# Tuning a minibinder against a bacterial HTH asnC-type domain-containing protein

Target protein: MTDSAPDLDKFDRQILGRLQDDPRQPAERIATAIGLSVTAVQRRIRRLRDAGVIRGERLVLDAAALGYGLAVWVEVELREASRKAVIDGFKRRMAAAPRVQQCFYVAGDSDFLLLIRCRDVAEFEALTRELFFDDPNIRKFRSVFVLDECKADAGLPLAD

Starting 71-residue minibinder: GPVFNFAVTYDMDENGRPFSVKVSLKNAEGDKPLREFAEKLRELYKSSKTYKEYMKGFGEALREYRRKRAQ

All structures and outcomes here were computed, and none was confirmed by experiment.

## The binder's helices and first strand

Trial 1 made F37L/M55L/R66L in the starting design, the first reference. Binder Phe37 had rested on target Leu147 and Met55 on target Val121 and Phe145, while Arg66 grazed target Gly69 and Leu147. The variant was predicted to bind about as avidly as the reference, which stayed. Leu37 lost its contact, Leu55 met target Glu125, and Leu66 took up target Leu147, perhaps compensating.

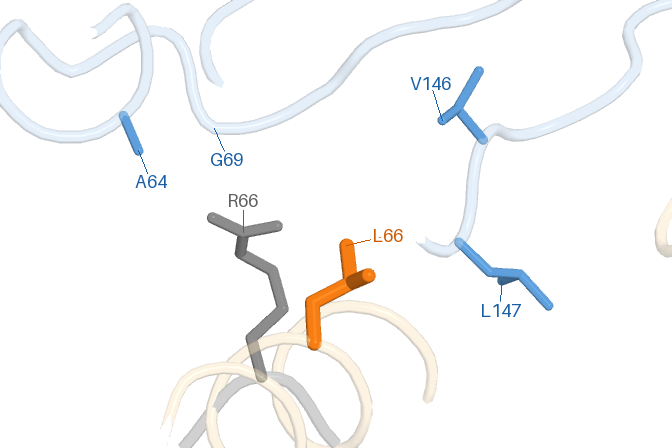
R66L near target Gly69 and Leu147, with the old side chain gray, the new one orange and target residues blue. The close-ups each come from a single predicted structure, whose polar contacts are dashed; a bond that most other predictions lack is treated as absent in the text.

Trial 2 was A7F/R17E/Y51A. Binder Ala7 had touched target Arg142, Arg17 had paired with target Asp134, and Tyr51 had skimmed target Glu125. The computed effect on binding was detrimental. No reliable placement emerged, though putting an acid opposite the target's aspartate was one plausible cost.

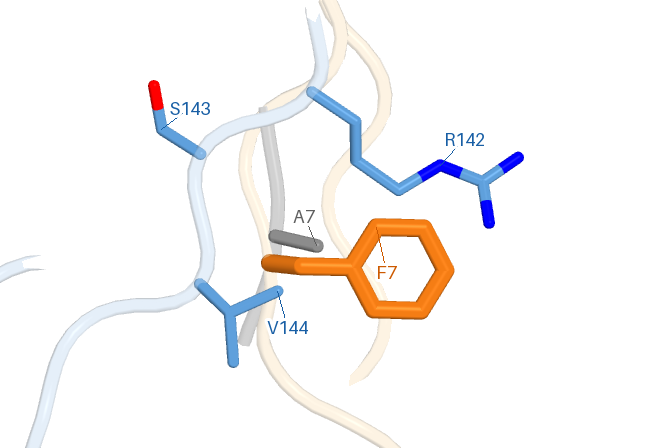
A7F beside target Arg142, Ser143 and Val144.

Trial 3 tried V8A/F58N. Binder Val8 had shared a backbone hydrogen bond with target Ser143, and Phe58 had covered target Val121 and Phe145. Introducing the pair decreased predicted affinity. The binding mode became uncertain, possibly because both replacements removed nonpolar surface.

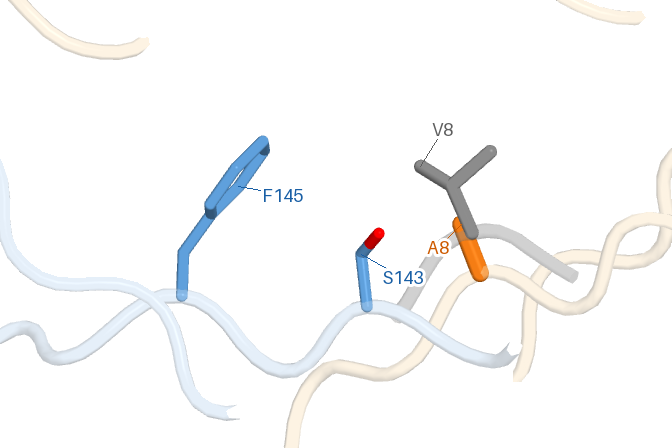
V8A with target Ser143 and Phe145.

Trial 4, F6D/V8D, changed Val8 again along with binder Phe6, which had lain against target Phe145. In the model, this hindered binding. The complex was poorly defined; carboxylates are costly to bury beside an aromatic ring, and aspartate also suits strands badly.

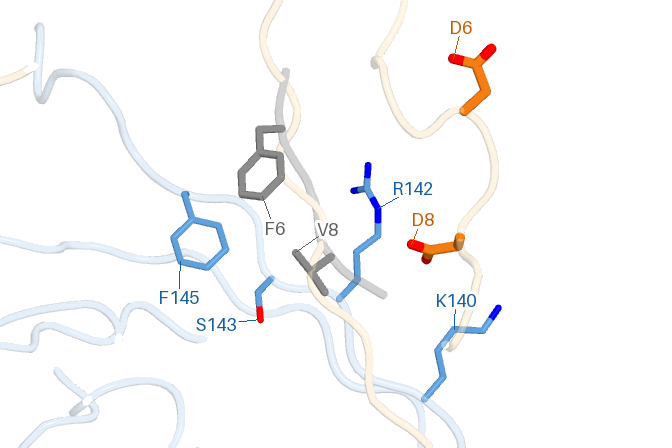
F6D/V8D laid onto the earlier pose, near target Ser143 and Phe145.

Trial 5 examined E14K/L34Y/R66E. The old binder contacts were all faint: Glu14 with target Arg79 and Pro136, Leu34 with target Leu147, and Arg66 as before. Predicted binding was essentially unaffected, and the reference stayed. Tyr34 gained target Leu147 as binder Phe4 lost it, while Lys14 and Glu66 remained peripheral, which may explain why both charge reversals were tolerated.

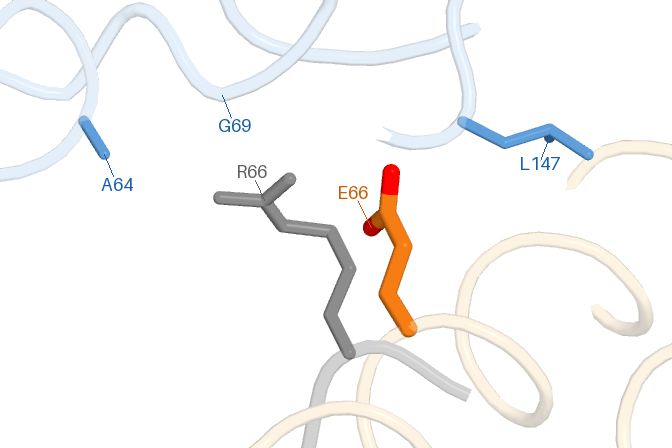
R66E near target Ala64, Gly69 and Leu147.

Trial 6 made F4H/F58Y, replacing the binder rings on target Leu147 and on target Val121 and Phe145, respectively. This binder was expected to bind less avidly than the reference. It could not be placed with confidence, but both replacements brought polar atoms to a greasy surface.

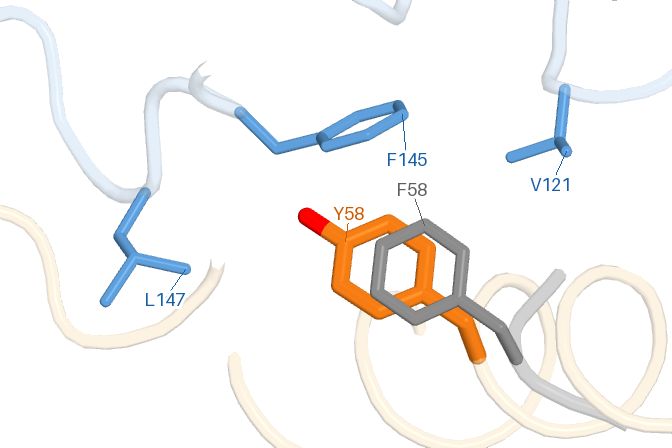
F58Y with target Val121, Phe145 and Leu147.

## The binder's loop and neighboring contacts

Trial 7 was M12F/E14W/F37W. Binder Met12 had nestled among target Phe133, Ile138, Arg139 and Phe141, with backbone hydrogen bonds to target Arg79 and Arg139. Glu14 had been marginal, and Phe37 had touched target Leu147. The modelled effect was unfavorable. No trustworthy arrangement resulted, and crowding by the larger rings was only a guess.

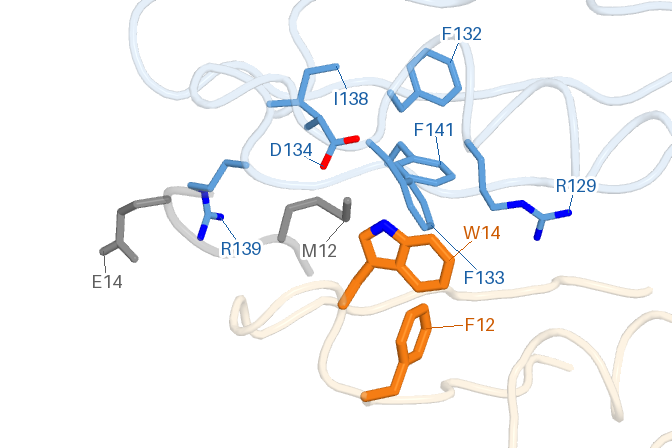
M12F/E14W laid onto the earlier pose, near target Phe133, Ile138 and Phe141.

Trial 8 tried T9G/N15K/L62H. Binder Thr9 had leaned on target Arg142, Asn15 had brushed target Asp134, and Leu62 had just reached target Leu70 and Leu147. Introducing these greatly increased predicted affinity, and the variant became the reference.

His62 met target Val121, Gly9 made only faint contact, and Lys15 made none consistently. Elsewhere, binder Val8 gained target Phe145, Asp11 switched its salt bridge from target Lys140 to Arg139, and Asp13 formed one with target Arg79 as two backbone hydrogen bonds to that arginine disappeared. This reseating may have helped, but no single replacement could be credited.

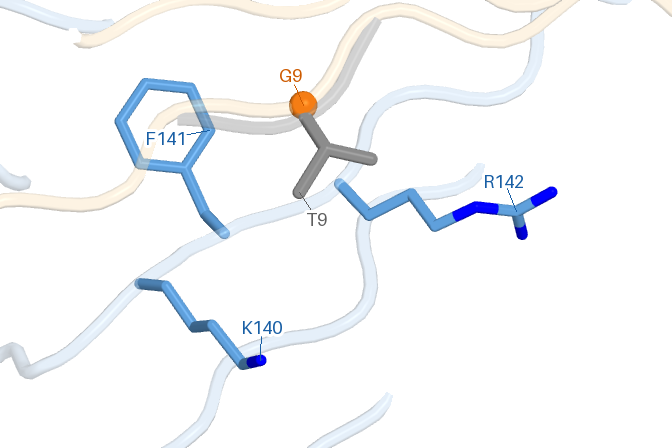
T9G beside target Lys140, Phe141 and Arg142.

## Around the target's phenylalanines

Trial 9 made Y51L/R66N. In the new reference, binder Tyr51 sat against target Phe133 and Phe141, and Arg66 hydrogen-bonded to the backbone of target Gly69. The pair was predicted to hinder binding severely. The placement was unreliable. Since position 66 had tolerated changes in the starting design, losing the tyrosine was the likelier cause.

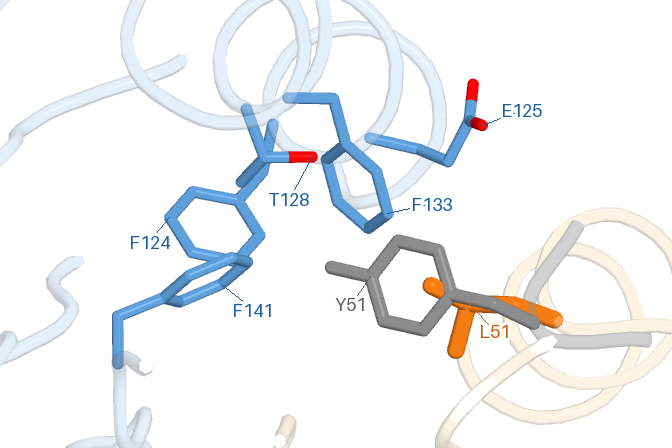
Y51L among target Thr128, Phe133 and Phe141.

Trial 10 examined A7G/Y51F, at the same tyrosine and the binder alanine touching target Arg142. Computed binding was greatly diminished. With no dependable structure, either the missing hydroxyl or a strand loosened by glycine could have been responsible.

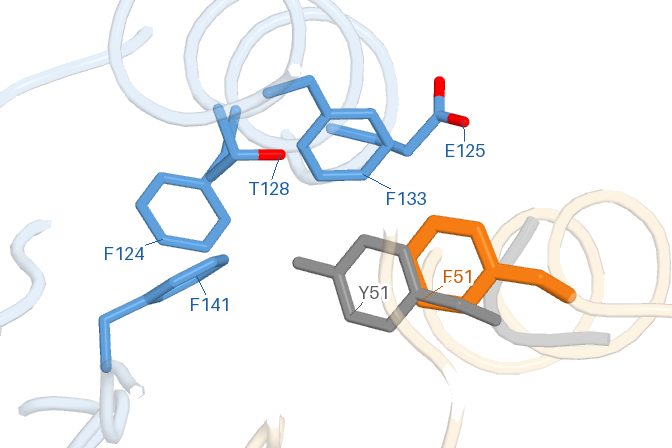
Y51F near target Glu125, Thr128 and Phe133.

Trial 11 was F4L/Y10F/M12Q. Binder Phe4 had touched target Leu147. Tyr10 had contacted target Phe133 and Phe141, bonding to the latter's backbone, and Met12 had reached those rings plus target Phe132, Ile138 and Arg139. The variant was expected to bind far less avidly than the reference.

Phe10 took over much of the methionine's site, including the backbone bond to target Arg139, while Gln12 disengaged and Leu4 only grazed target Ser143. The strand appeared to have slipped by two residues, perhaps because polar glutamine suited that hydrophobic site poorly.

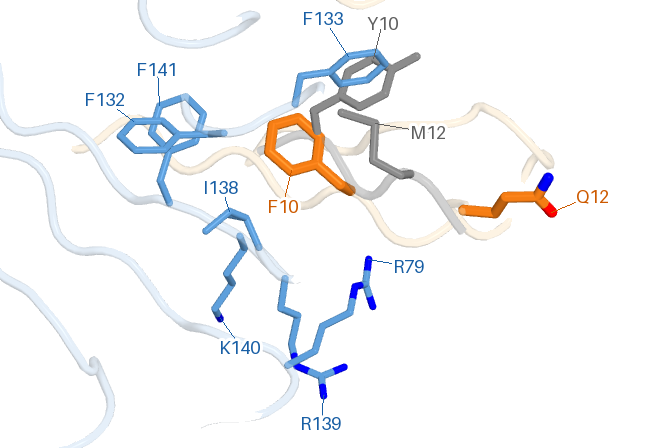
Y10F/M12Q near target Phe132, Phe133 and Phe141, with the old binder laid onto the new pose.

## The strand pairing and the helix beside it

Trial 12 tried K22E/F58L. Binder Lys22 had lacked a lasting partner, and Phe58 had covered target Val121 and Phe145. The predicted effect was favorable, and this became the reference. Glu22 formed a salt bridge with target Arg142, while Leu58 kept both nonpolar contacts. The added charge pair was a plausible reason, although it was not tested alone.

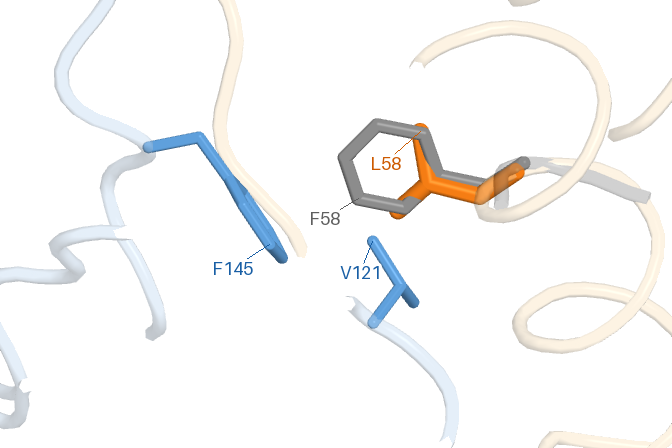
F58L against target Val121 and Phe145.

Trial 13 made D11W/E22W. Binder Asp11 had paired with target Arg139 and touched Lys140, and Glu22 had paired with target Arg142. Introducing the tryptophans sharply decreased modelled affinity.

Trp11 found no stable partner. Trp22 lay on target Arg142 and Val144 and bonded to the backbone of Ser143, suggesting a different strand pairing. Binder Asp13 also lost target Arg139, and Val8 lost target Phe145. Bulk apparently could not substitute for complementary charge.

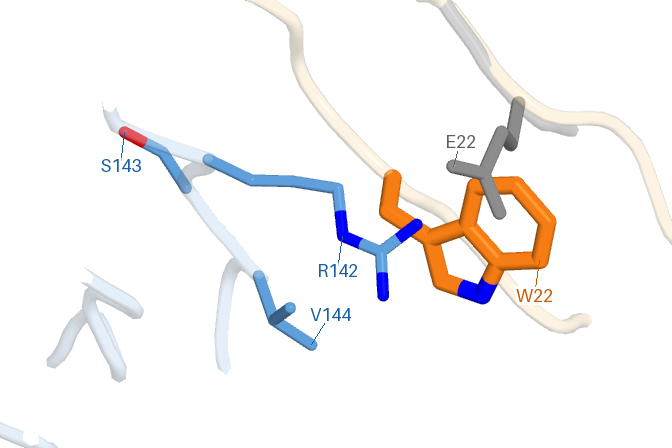
E22W by target Arg142, Ser143 and Val144, with the old binder laid onto the new pose.

Trial 14 was Y10V/Y51F. Both binder tyrosines had contacted target Phe133 and Phe141, and Tyr51 now also touched target Glu125 and hydrogen-bonded to Thr128. In the prediction, the pair strongly hindered binding.

Val10 kept target Phe141 and its backbone bond but lost Phe133. Phe51 retained only the aromatic contacts, and binder Met12 lost target Phe132. A thinner aromatic cluster and the missing hydroxyl probably both contributed.

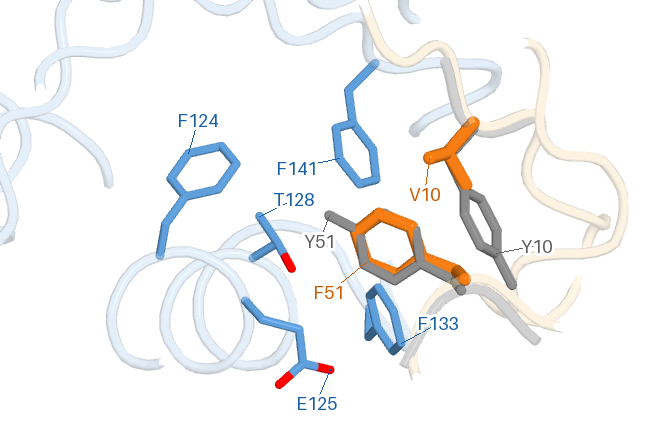
Y10V/Y51F near target Thr128, Phe133 and Phe141.

Trial 15 examined V8T/L34F. Binder Val8 had bonded to the backbone of target Ser143 and touched Phe145, while Leu34 had skimmed target Leu147. Predicted binding was diminished. Thr8 kept the bond but lost the ring, and although Phe34 gained target Leu147, binder Tyr51 lost target Phe141. Like the earlier alanine and aspartate, threonine probably offered too little nonpolar surface.

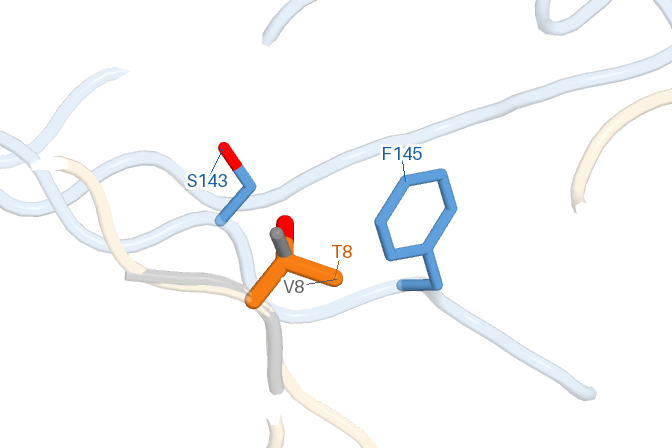
V8T beside target Ser143 and Phe145.

Trial 16 tried F6L/D11L/D13N. Binder Phe6 had rested on target Phe145, Asp11 had paired with target Arg139, and Asp13 with both target Arg79 and Arg139. This binder was predicted to bind much less avidly than the reference. Neither leucine held a contact, and Asn13 touched target Phe133 instead. Removing both acids and a ring likely unseated the strand.

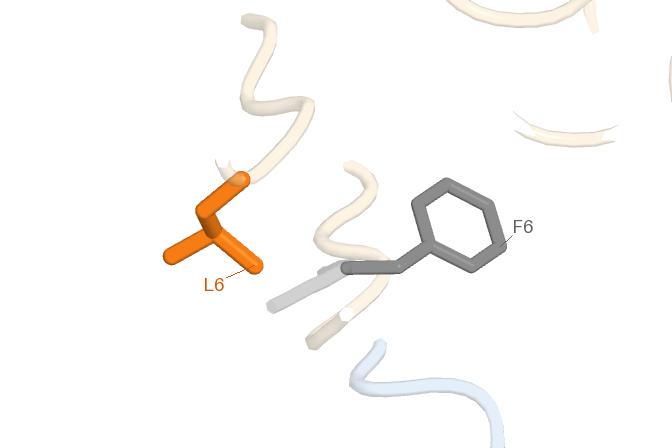
F6L with the old binder laid onto the new pose and no target residue near enough to draw.

Trial 17, G9T/H62L, restored two starting residues. Binder Gly9 had brushed target Phe141 and Arg142, and His62 had touched target Val121. The computed effect was favorable, making this the reference.

Thr9 and Leu62 touched the target only lightly, but binder Lys52 gained target Glu125 and Met55 gained target Phe145. Threonine may have steadied the strand, or leucine helped seat the helix. Evidently neither Gly9 nor His62 was needed in this background.

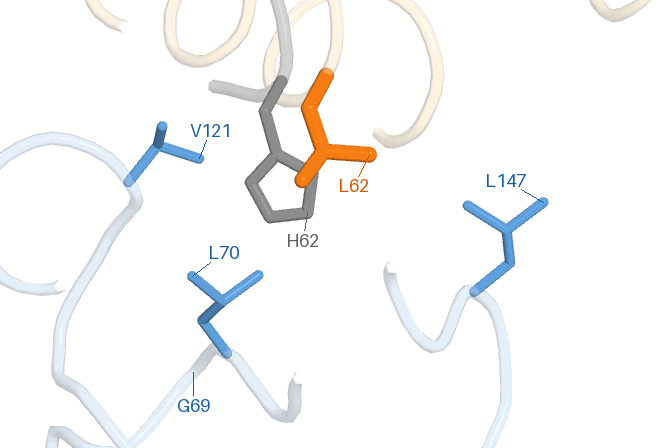
H62L near target Leu70, Val121 and Leu147.

## What the predictions favor

The trial 17 design was the best overall, with a confidently modelled interface and far better predicted binding than the start. Its net replacements were N15K/K22E/F58L, and the contacts did not explain any role for Lys15.

Final minibinder: GPVFNFAVTYDMDEKGRPFSVEVSLKNAEGDKPLREFAEKLRELYKSSKTYKEYMKGLGEALREYRRKRAQ

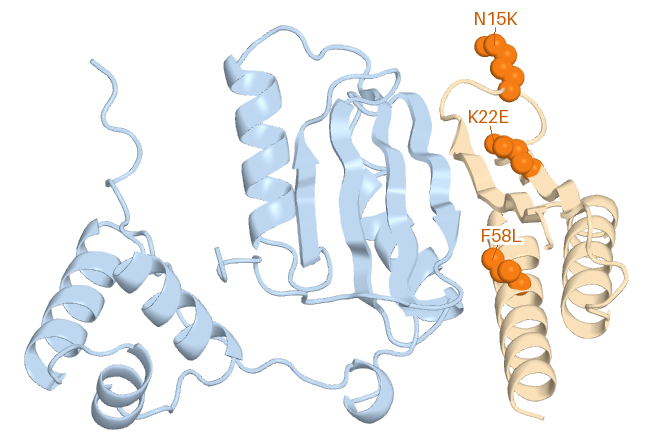
The final complex, with the target pale blue, the binder pale orange and side chains differing from the start as orange spheres.

The predictions favored a binder strand paired with the target's own, with backbone bonds from binder positions 8, 10 and 12 to target Ser143, Phe141 and Arg139. Binder Tyr10, Met12 and Tyr51 served the cluster around target Phe133 and Phe141. Nonpolar binder Phe4, Phe6, Val8, Met55 and Leu58 suited the region of target Val121, Phe145 and Leu147. Acids at binder positions 11, 13 and 22 matched target Arg139, Arg79 and Arg142.

Because replacements always came in groups, these preferences remain inferences. The predictions argued against polar replacements at binder positions 4, 6, 8, 12 and 58, against removing those acids, and against replacing Tyr51, even with phenylalanine.